Minibinder designs against a DUF1795 domain-containing protein

The target was a DUF1795 domain-containing protein from a Spirochaetaceae bacterium.

Target sequence: MNTDNGFEEEVQRYLLAELGVALHVPSLWEVASSETGTLAAYADAAFFAPAEYGYRSSVVFSRELLVPSNPEQFEELIEGVLAAMQDSPGIEIIGSGRASQNSMPAWILRYRRTRAGHPHNYEQLLVLVVTDMMRGTMLHIDASTISPLAERHLPLLMRILNSLEPARTSPE

Starting binder sequence: SEELERLRRELEREFARFERAEDRGFGALTDRIVEEFADALLRAYQELPELFERMKPYRLVLAQLNPERVAEAAR

Modelled complex:
């Protein structure tokens, strides 16, 4: 068992320098960045599992600027997101909670999404993590899998997310 | 060009539709509106950089509501 990161499989560390963070992701997963192809239209970074059941579980990053610069504004943002999700047909909120991600204030939302014409429910995690409260920098992370994979992949997605840490660039 | 200005007007109209729905809450963001926004976002990324910058903050809503579109873009 690899005890360094709590993973049960081989992982690689990725530095997302423009997002100010690093994380560990299974070695067999494919990394995509906003600098290539059409992904940049939709995300700043993304990681995809090998396909199973015609689906690739994923972790998708979007950087937000001009977001909470203090804890009260972060709470207001969280309340707004939750209210919007509660009003959405086909979305079932399973749970939410505050977290601290290596000293970065965070909020995590666990939800299920049903879409017409799709063979499996989506099992998803939304994470808001403040990477720099003074500058008001935040990451929006959506991690997703499907019901047939959820027993194996939800714990894996949580381990990936829990590995998130601030990345320092300190040229001295 | 005349083609680029027509495209801009078309994409701005689709973006405005998405914005109005988002202001009313996620329940107003139908699958059709979300798919049209995803198409418009891609076209703006490819053709209209300044419009893309205006649309860019809404990528997080797209990822929440249509993660398959993000996966398709990564293939």
């Amino acid at each position: 068992m690899n005890t360094d990161n709590g993973f049960e499989e081989e992982v690689q560390r990725y530095l997302l320098a423009e997002l100010g963070v690093a994380l560990h992701v299974p070695s067999l997963w494919e990394v995509a960045s906003s600098e290539t192809g059409t992904l940049a239209a939709y995300a700043d970074a993304a990681f995809f599992a090998p396909a199973e059941y015609g689906y690739r579980s994923s972790v998708v990053f979007s950087r937000e600027l001009l977001v909470p610069s203090n804890p009260e504004q972060f709470e207001e943002l969280i309340e707004g997101v939750l209210a919007a999700m509660q009003d959405s047909p086909g979305i079932e909120i399973i749970g939410s909670g505050r977290a601290s991600q290596n000293s970065m204030p965070a909020w995590i939302l666990r939800y299920r999404r049903t879409r017409a014409g799709h063979p499996h429910n989506y099992e998803q995690l939304l994470v808001l993590v403040v990477t720099d409260m003074m500058r008001g920098t935040m990451l929006h992370i959506d991690a997703s899998t499907i019901s047939p994979l959820a027993e194996r992949h939800l714990p894996l997605l949580m381990r990936i997310l829990n590995s998130l840490e601030p990345a320092r660039t300190s040229p001295e | 060009s005349e083609e680029l200005e027509r495209l801009r007007r078309e994409l701005e109209r689709e973006f405005a539709r998405f914005e109005r729905a988002e202001d009313r809450g996620f329940g107003a963001l139908t699958d059709r509106i979300v798919e049209e926004f995803a198409d418009a976002l891609l076209r703006a990324y490819q053709e209209l950089p300044e419009l893309f910058e205006r649309m860019k903050p809404y990528r997080l809503v797209l990822a929440q509501l249509n993660p398959e579109r993000v996966a398709e873009a990564a293939r």

All structures and effects on binding were computed, not measured.

1. The starting binder with L41Y, F52Y and R59L was predicted to bind far worse. In the parent, L41 of helix 2 lay against target A41 and Y42, while in helix 3, F52 touched target A41 and R59 formed a salt bridge with target D44. The design could not be placed reliably, and no single substitution could be blamed. The starting binder remained the parent.

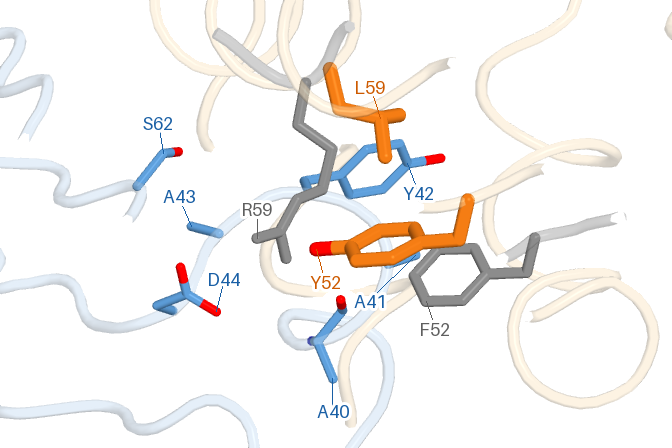
R59L and F52Y overlaid on the parent's pose near target A41, Y42 and D44, with old side chains gray, new ones orange and target residues blue. These views use one predicted model apiece and draw its polar contacts as dashes; the text goes by what most predictions agree on, which may be fewer bonds.

2. L62I, in helix 3, made predicted binding far better. Both side chains rested against target Y42, but contacts appeared elsewhere: binder A38 packed against Y42, binder A63 met target V60, and binder A73 formed a backbone-to-backbone hydrogen bond with target T38. Isoleucine branches closer to the backbone, which may have let the surrounding helices settle more snugly. This design became the parent.

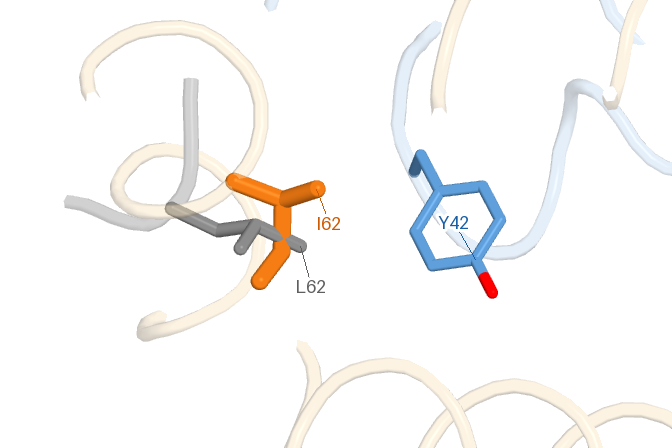
L62I beside target Y42.

3. With R59L alone, the design was predicted to bind far worse. R59 had paired with target D44, hydrogen-bonded to the backbone of target A40 and lain along target Y42 and A43. No dependable pose emerged, but leucine can supply neither the charge nor the hydrogen bond, which probably explains the loss.

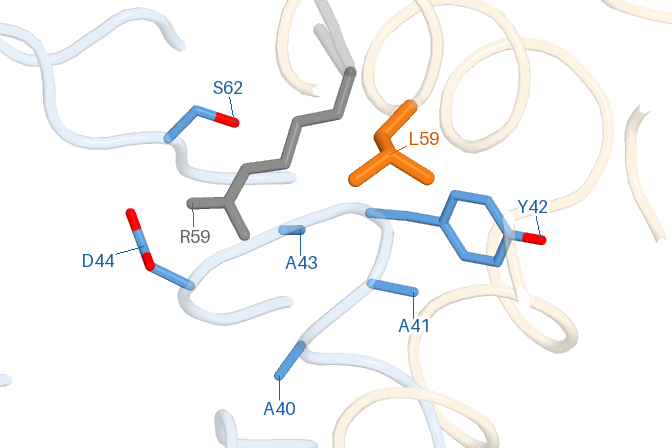
R59L overlaid on the parent's pose near target A40, Y42, A43 and D44.

4. Combining L41D, E68D and A74F gave far worse predicted binding. L41 had touched target Y42, and in helix 4, E68 had paired with target R115 while A74 sat against target F48. A charge in a nonpolar contact, a shortened acid or an oversized ring could each have hurt, but the pose was too uncertain to tell.

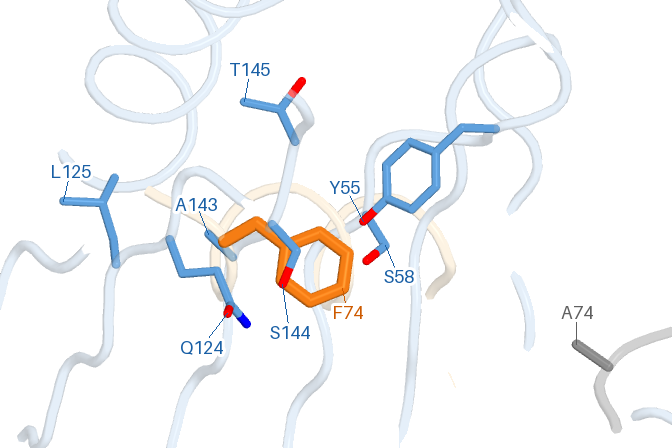
A74F overlaid on the parent's pose near target Y55, S58, Q124 and S144.

5. The E68N design was predicted to bind far worse. Glutamate had formed a salt bridge with target R115, hydrogen-bonded to target Y122 and leaned on both that ring and target Y55. The shorter, neutral asparagine only grazed the tyrosines. Binder D31 and E35 also lost R115, and binder A63 lost target D142, suggesting that E68 helped organize this region.

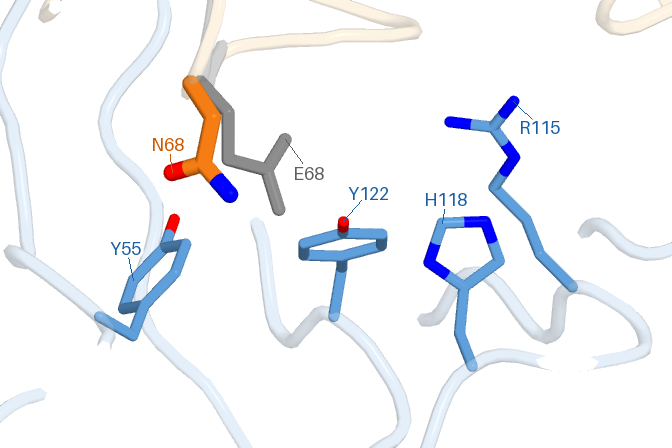
E68N among target Y55, R115, H118 and Y122.

6. Together, R17E, L60H and L65F led to better predicted binding. Position 17, in helix 1, had no lasting target contact before or after. In helix 3, H60 still lay against target H140, and F65 kept the packing and backbone hydrogen bond with target R113. New hydrogen bonds joined binder R59 to the target A43 backbone and binder N66 to target R115. An aromatic ring may suit arginine's flat, charged group, though this design alone could not apportion credit. All three substitutions were carried forward.

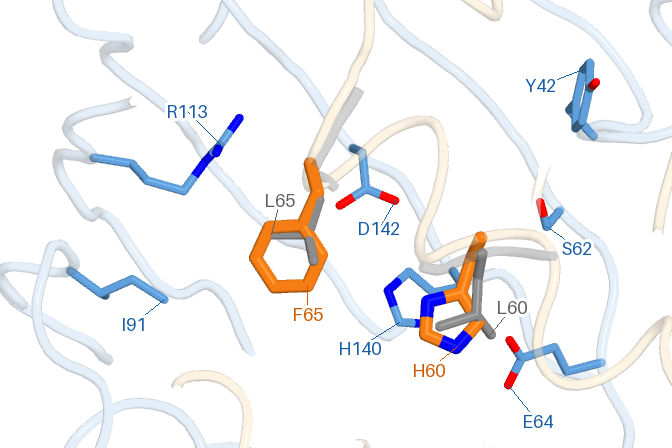
L60H and L65F with target I91, R113, H140 and D142.

7. Predicted binding was far worse with L41R. Leucine had offered a nonpolar surface to target Y42, and the arginine design found no trustworthy pose. A long, charged side chain was probably hard to accommodate beside that ring.

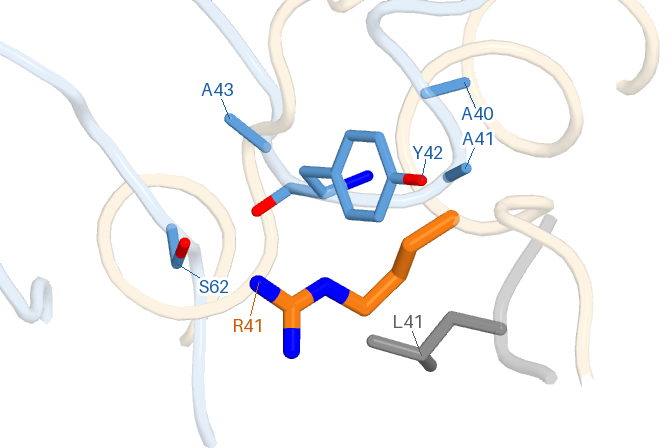
L41R overlaid on the parent's pose near target A40, A41 and Y42.

8. F65M left predicted binding about the same. Methionine preserved both the packing and the backbone hydrogen bond with target R113, suggesting that a long, flexible nonpolar chain could stand in for the ring. The parent kept F65.

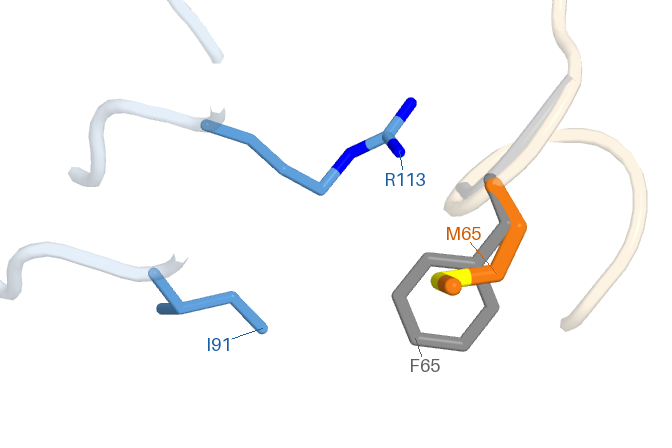
F65M beside target I91 and R113.

9. A design carrying E35A, P67R and R75F was predicted to bind far worse. E35, in helix 2, had formed a salt bridge with target R115. P67, at the start of helix 4, had nestled against target Y55, Y122 and S144, while terminal R75 only brushed target G37. Losing the charge pair or crowding the proline's site were plausible causes, but there was no reliable pose to distinguish them.

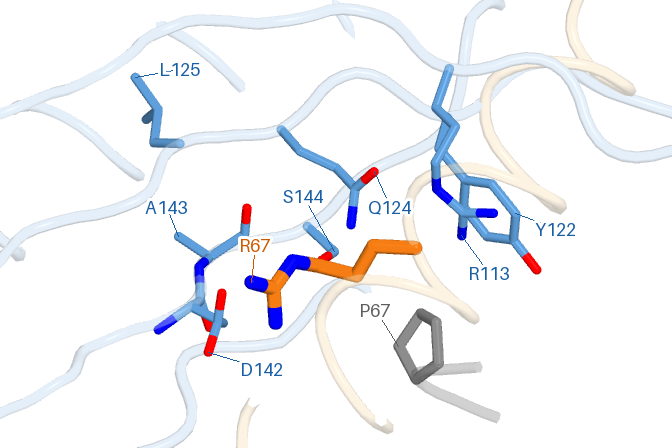
P67R overlaid on the parent's pose near target R113, Y122, Q124 and S144.

10. L42V, in helix 2, was predicted to bind worse. Valine retained leucine's contact with target T38 and also met target Y42, as did binder V70. However, binder R59 lost its hydrogen bond to the target A43 backbone. That loss may have outweighed the added packing, though the contacts gave no clear explanation.

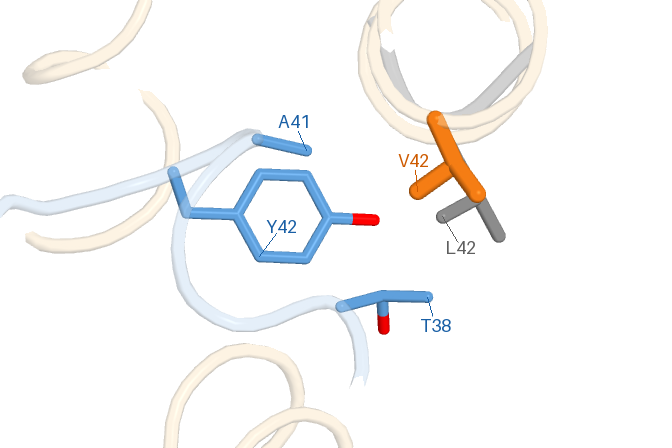
L42V with target T38, A41 and Y42.

11. L41A, R59M and E68D together made predicted binding far worse. Binder A41 scarcely reached target Y42. M59 lay against target A41 and Y42 without arginine's hydrogen bonds or its salt bridge to target D44. D68 kept the hydrogen bond to target Y122 but lost the salt bridge to target R115. Each substitution gave something up, so all may have contributed.

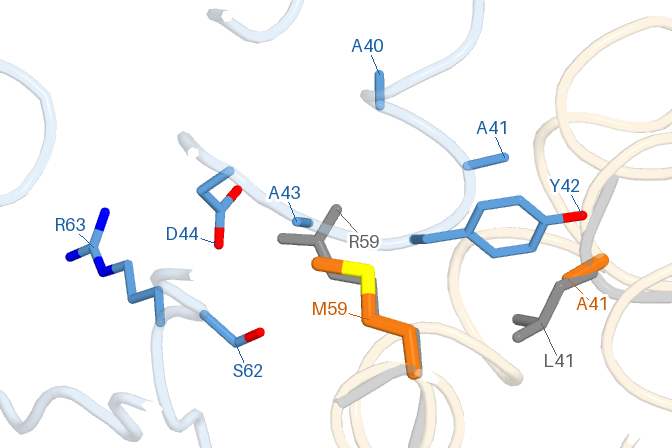
R59M and L41A near target A40, A41, Y42 and D44.

12. With H60F, Q64M and N66I, predicted binding was essentially unchanged. F60 still met target H140. M64, in helix 3, kept the backbone hydrogen bonds to target R113 and Q124 and added contact with target Y111. In the following loop, I66 stayed against target R115 but lost the hydrogen bond to it. Gains and losses may have cancelled, and the parent was retained.

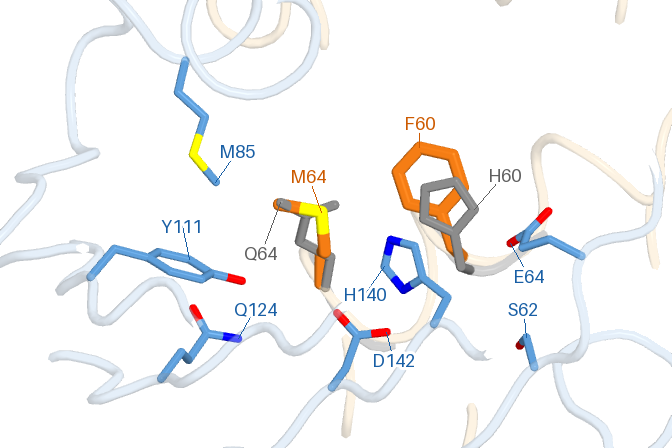
Q64M and H60F near target M85, Y111, Q124 and H140.

13. L42F produced a design predicted to bind far worse. Whereas leucine had touched target T38, phenylalanine made no persistent contact, and the binder shifted. Binder A38 and L41 no longer packed against target Y42, and binder Q64 lost its backbone hydrogen bond to target R113. The ring was probably too bulky for the original arrangement.

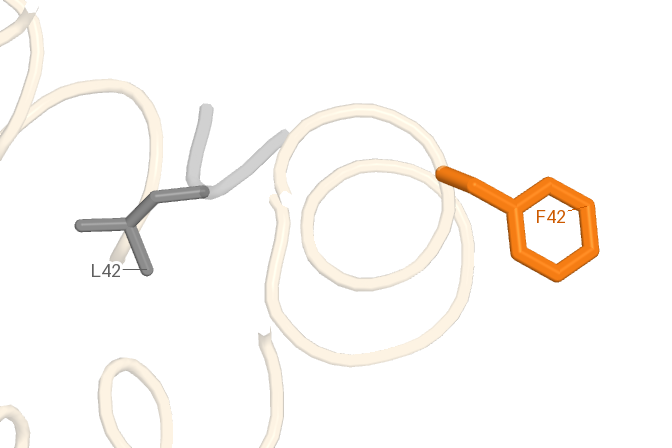
L42F with the parent overlaid on the new pose and no target residue near enough to draw.

14. The reversion F65L was predicted to bind far worse. Leucine kept the same contacts with target R113, so these did not explain the drop. Elsewhere, binder Q64 and A73 lost backbone hydrogen bonds to target R113 and T38, respectively, and binder E68 left target Y55, although gains included a salt bridge from binder D31 to R113. Since E17 and H60 were still present, the result pointed to L65F as the useful substitution in design 6.

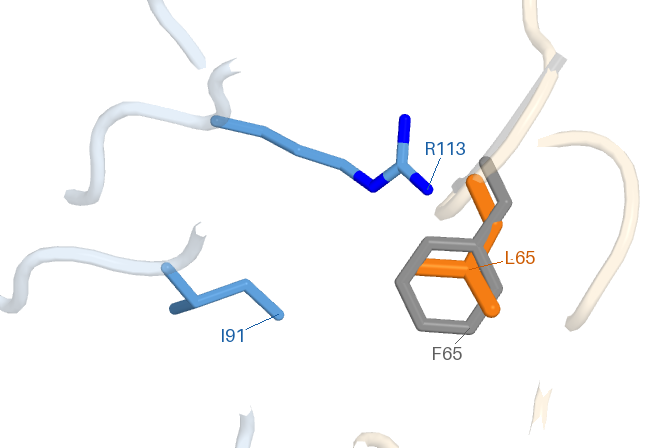
F65L beside target I91 and R113.

15. R75M made no appreciable difference to predicted binding. At the binder's C-terminus, both side chains merely skimmed target G37, so the charge there probably mattered little. The substitution was not kept.

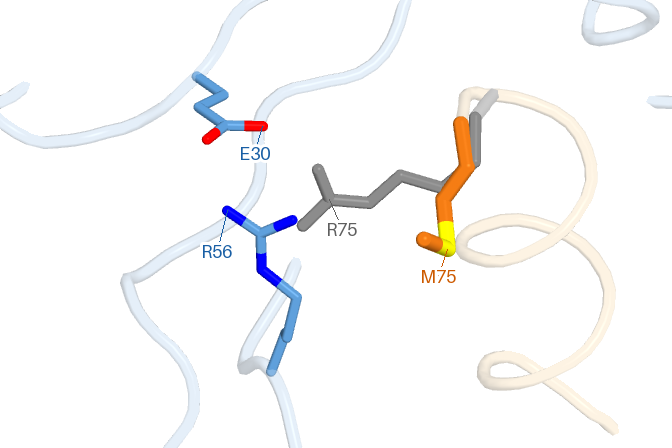
R75M with target E30 and R56.

16. After E68K, R69E and A74F, all in helix 4, predicted binding was far worse. E68 had paired with target R115, R69 had hydrogen-bonded to and lain against target Y42, and A74 had touched target F48. Lysine might repel R115, glutamate might not reach Y42 and phenylalanine might crowd F48, but the uncertain pose left these possibilities open.

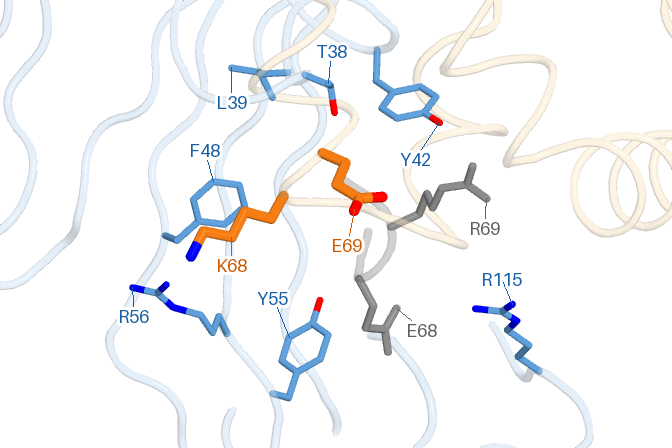
E68K and R69E overlaid on the parent's pose near target Y42, F48, Y55 and R115.

17. The design with G27Q, R59Y and A73N was predicted to bind far worse. The backbone of loop residue G27 had hydrogen-bonded to target S88, and that of A73, in helix 4, to target T38 and L39. Larger side chains may have disturbed these close approaches, and tyrosine could not replace R59's salt bridge to target D44. No credible pose was found, and the effects could not be separated.

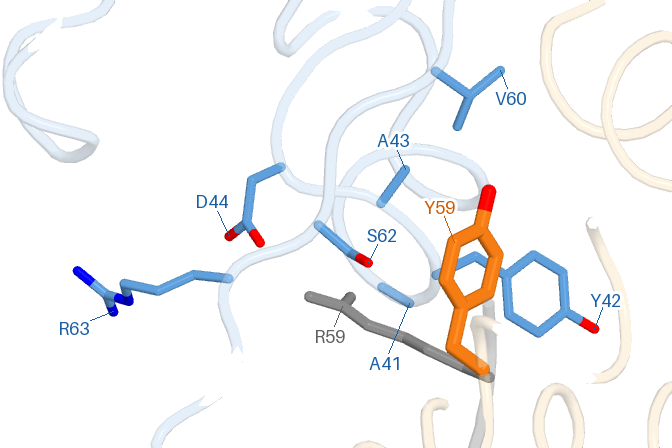
R59Y near target A41, Y42, A43 and D44.

Design 6 was the best overall. It carried R17E, L60H, L62I and L65F and was predicted to bind far better than the starting binder, with a confidently modelled interface.

Final binder sequence: SEELERLRRELEREFAEFERAEDRGFGALTDRIVEEFADALLRAYQELPELFERMKPYRHVIAQFNPERVAEAAR

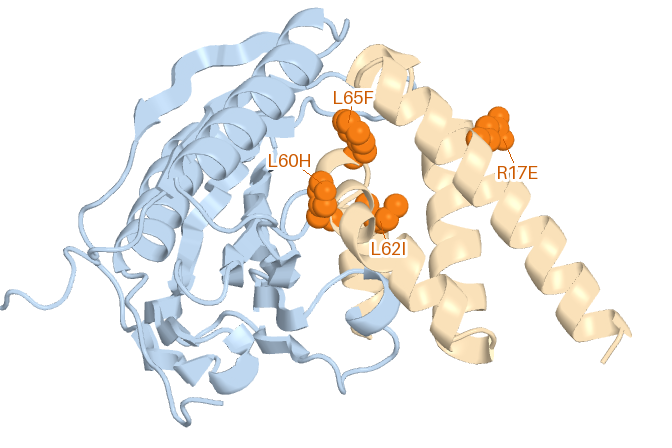
The final complex, with the target pale blue, the binder pale orange and side chains that differ from the start shown as orange spheres.

The predictions favored a close nonpolar fit around target T38 to Y42. Binder A38, L41, I62, R69 and A73 surrounded target Y42, while binder Y45 and F52 covered target A41. Shape mattered here: isoleucine was far better than leucine at binder position 62, and leucine outperformed both valine and phenylalanine at position 42.

They also favored long charged side chains at two binder positions, R59 for target D44 and the nearby backbone, and E68 for target R115 and Y122. Against target R113, binder position 65 did best with phenylalanine or methionine. Compact binder residues P67, V70, A71 and A74 completed the fit near target Y55, V60 and F48, and binder F26 covered target M85 and I91, though none was tested alone.

Binder position 75 tolerated methionine, and positions 60, 64 and 66 accepted a joint nonpolar replacement. The predictions argued against removing the binder's charge at 59 or 68, putting a charge at 41, changing the bulk at 42 or returning to leucine at 62 or 65.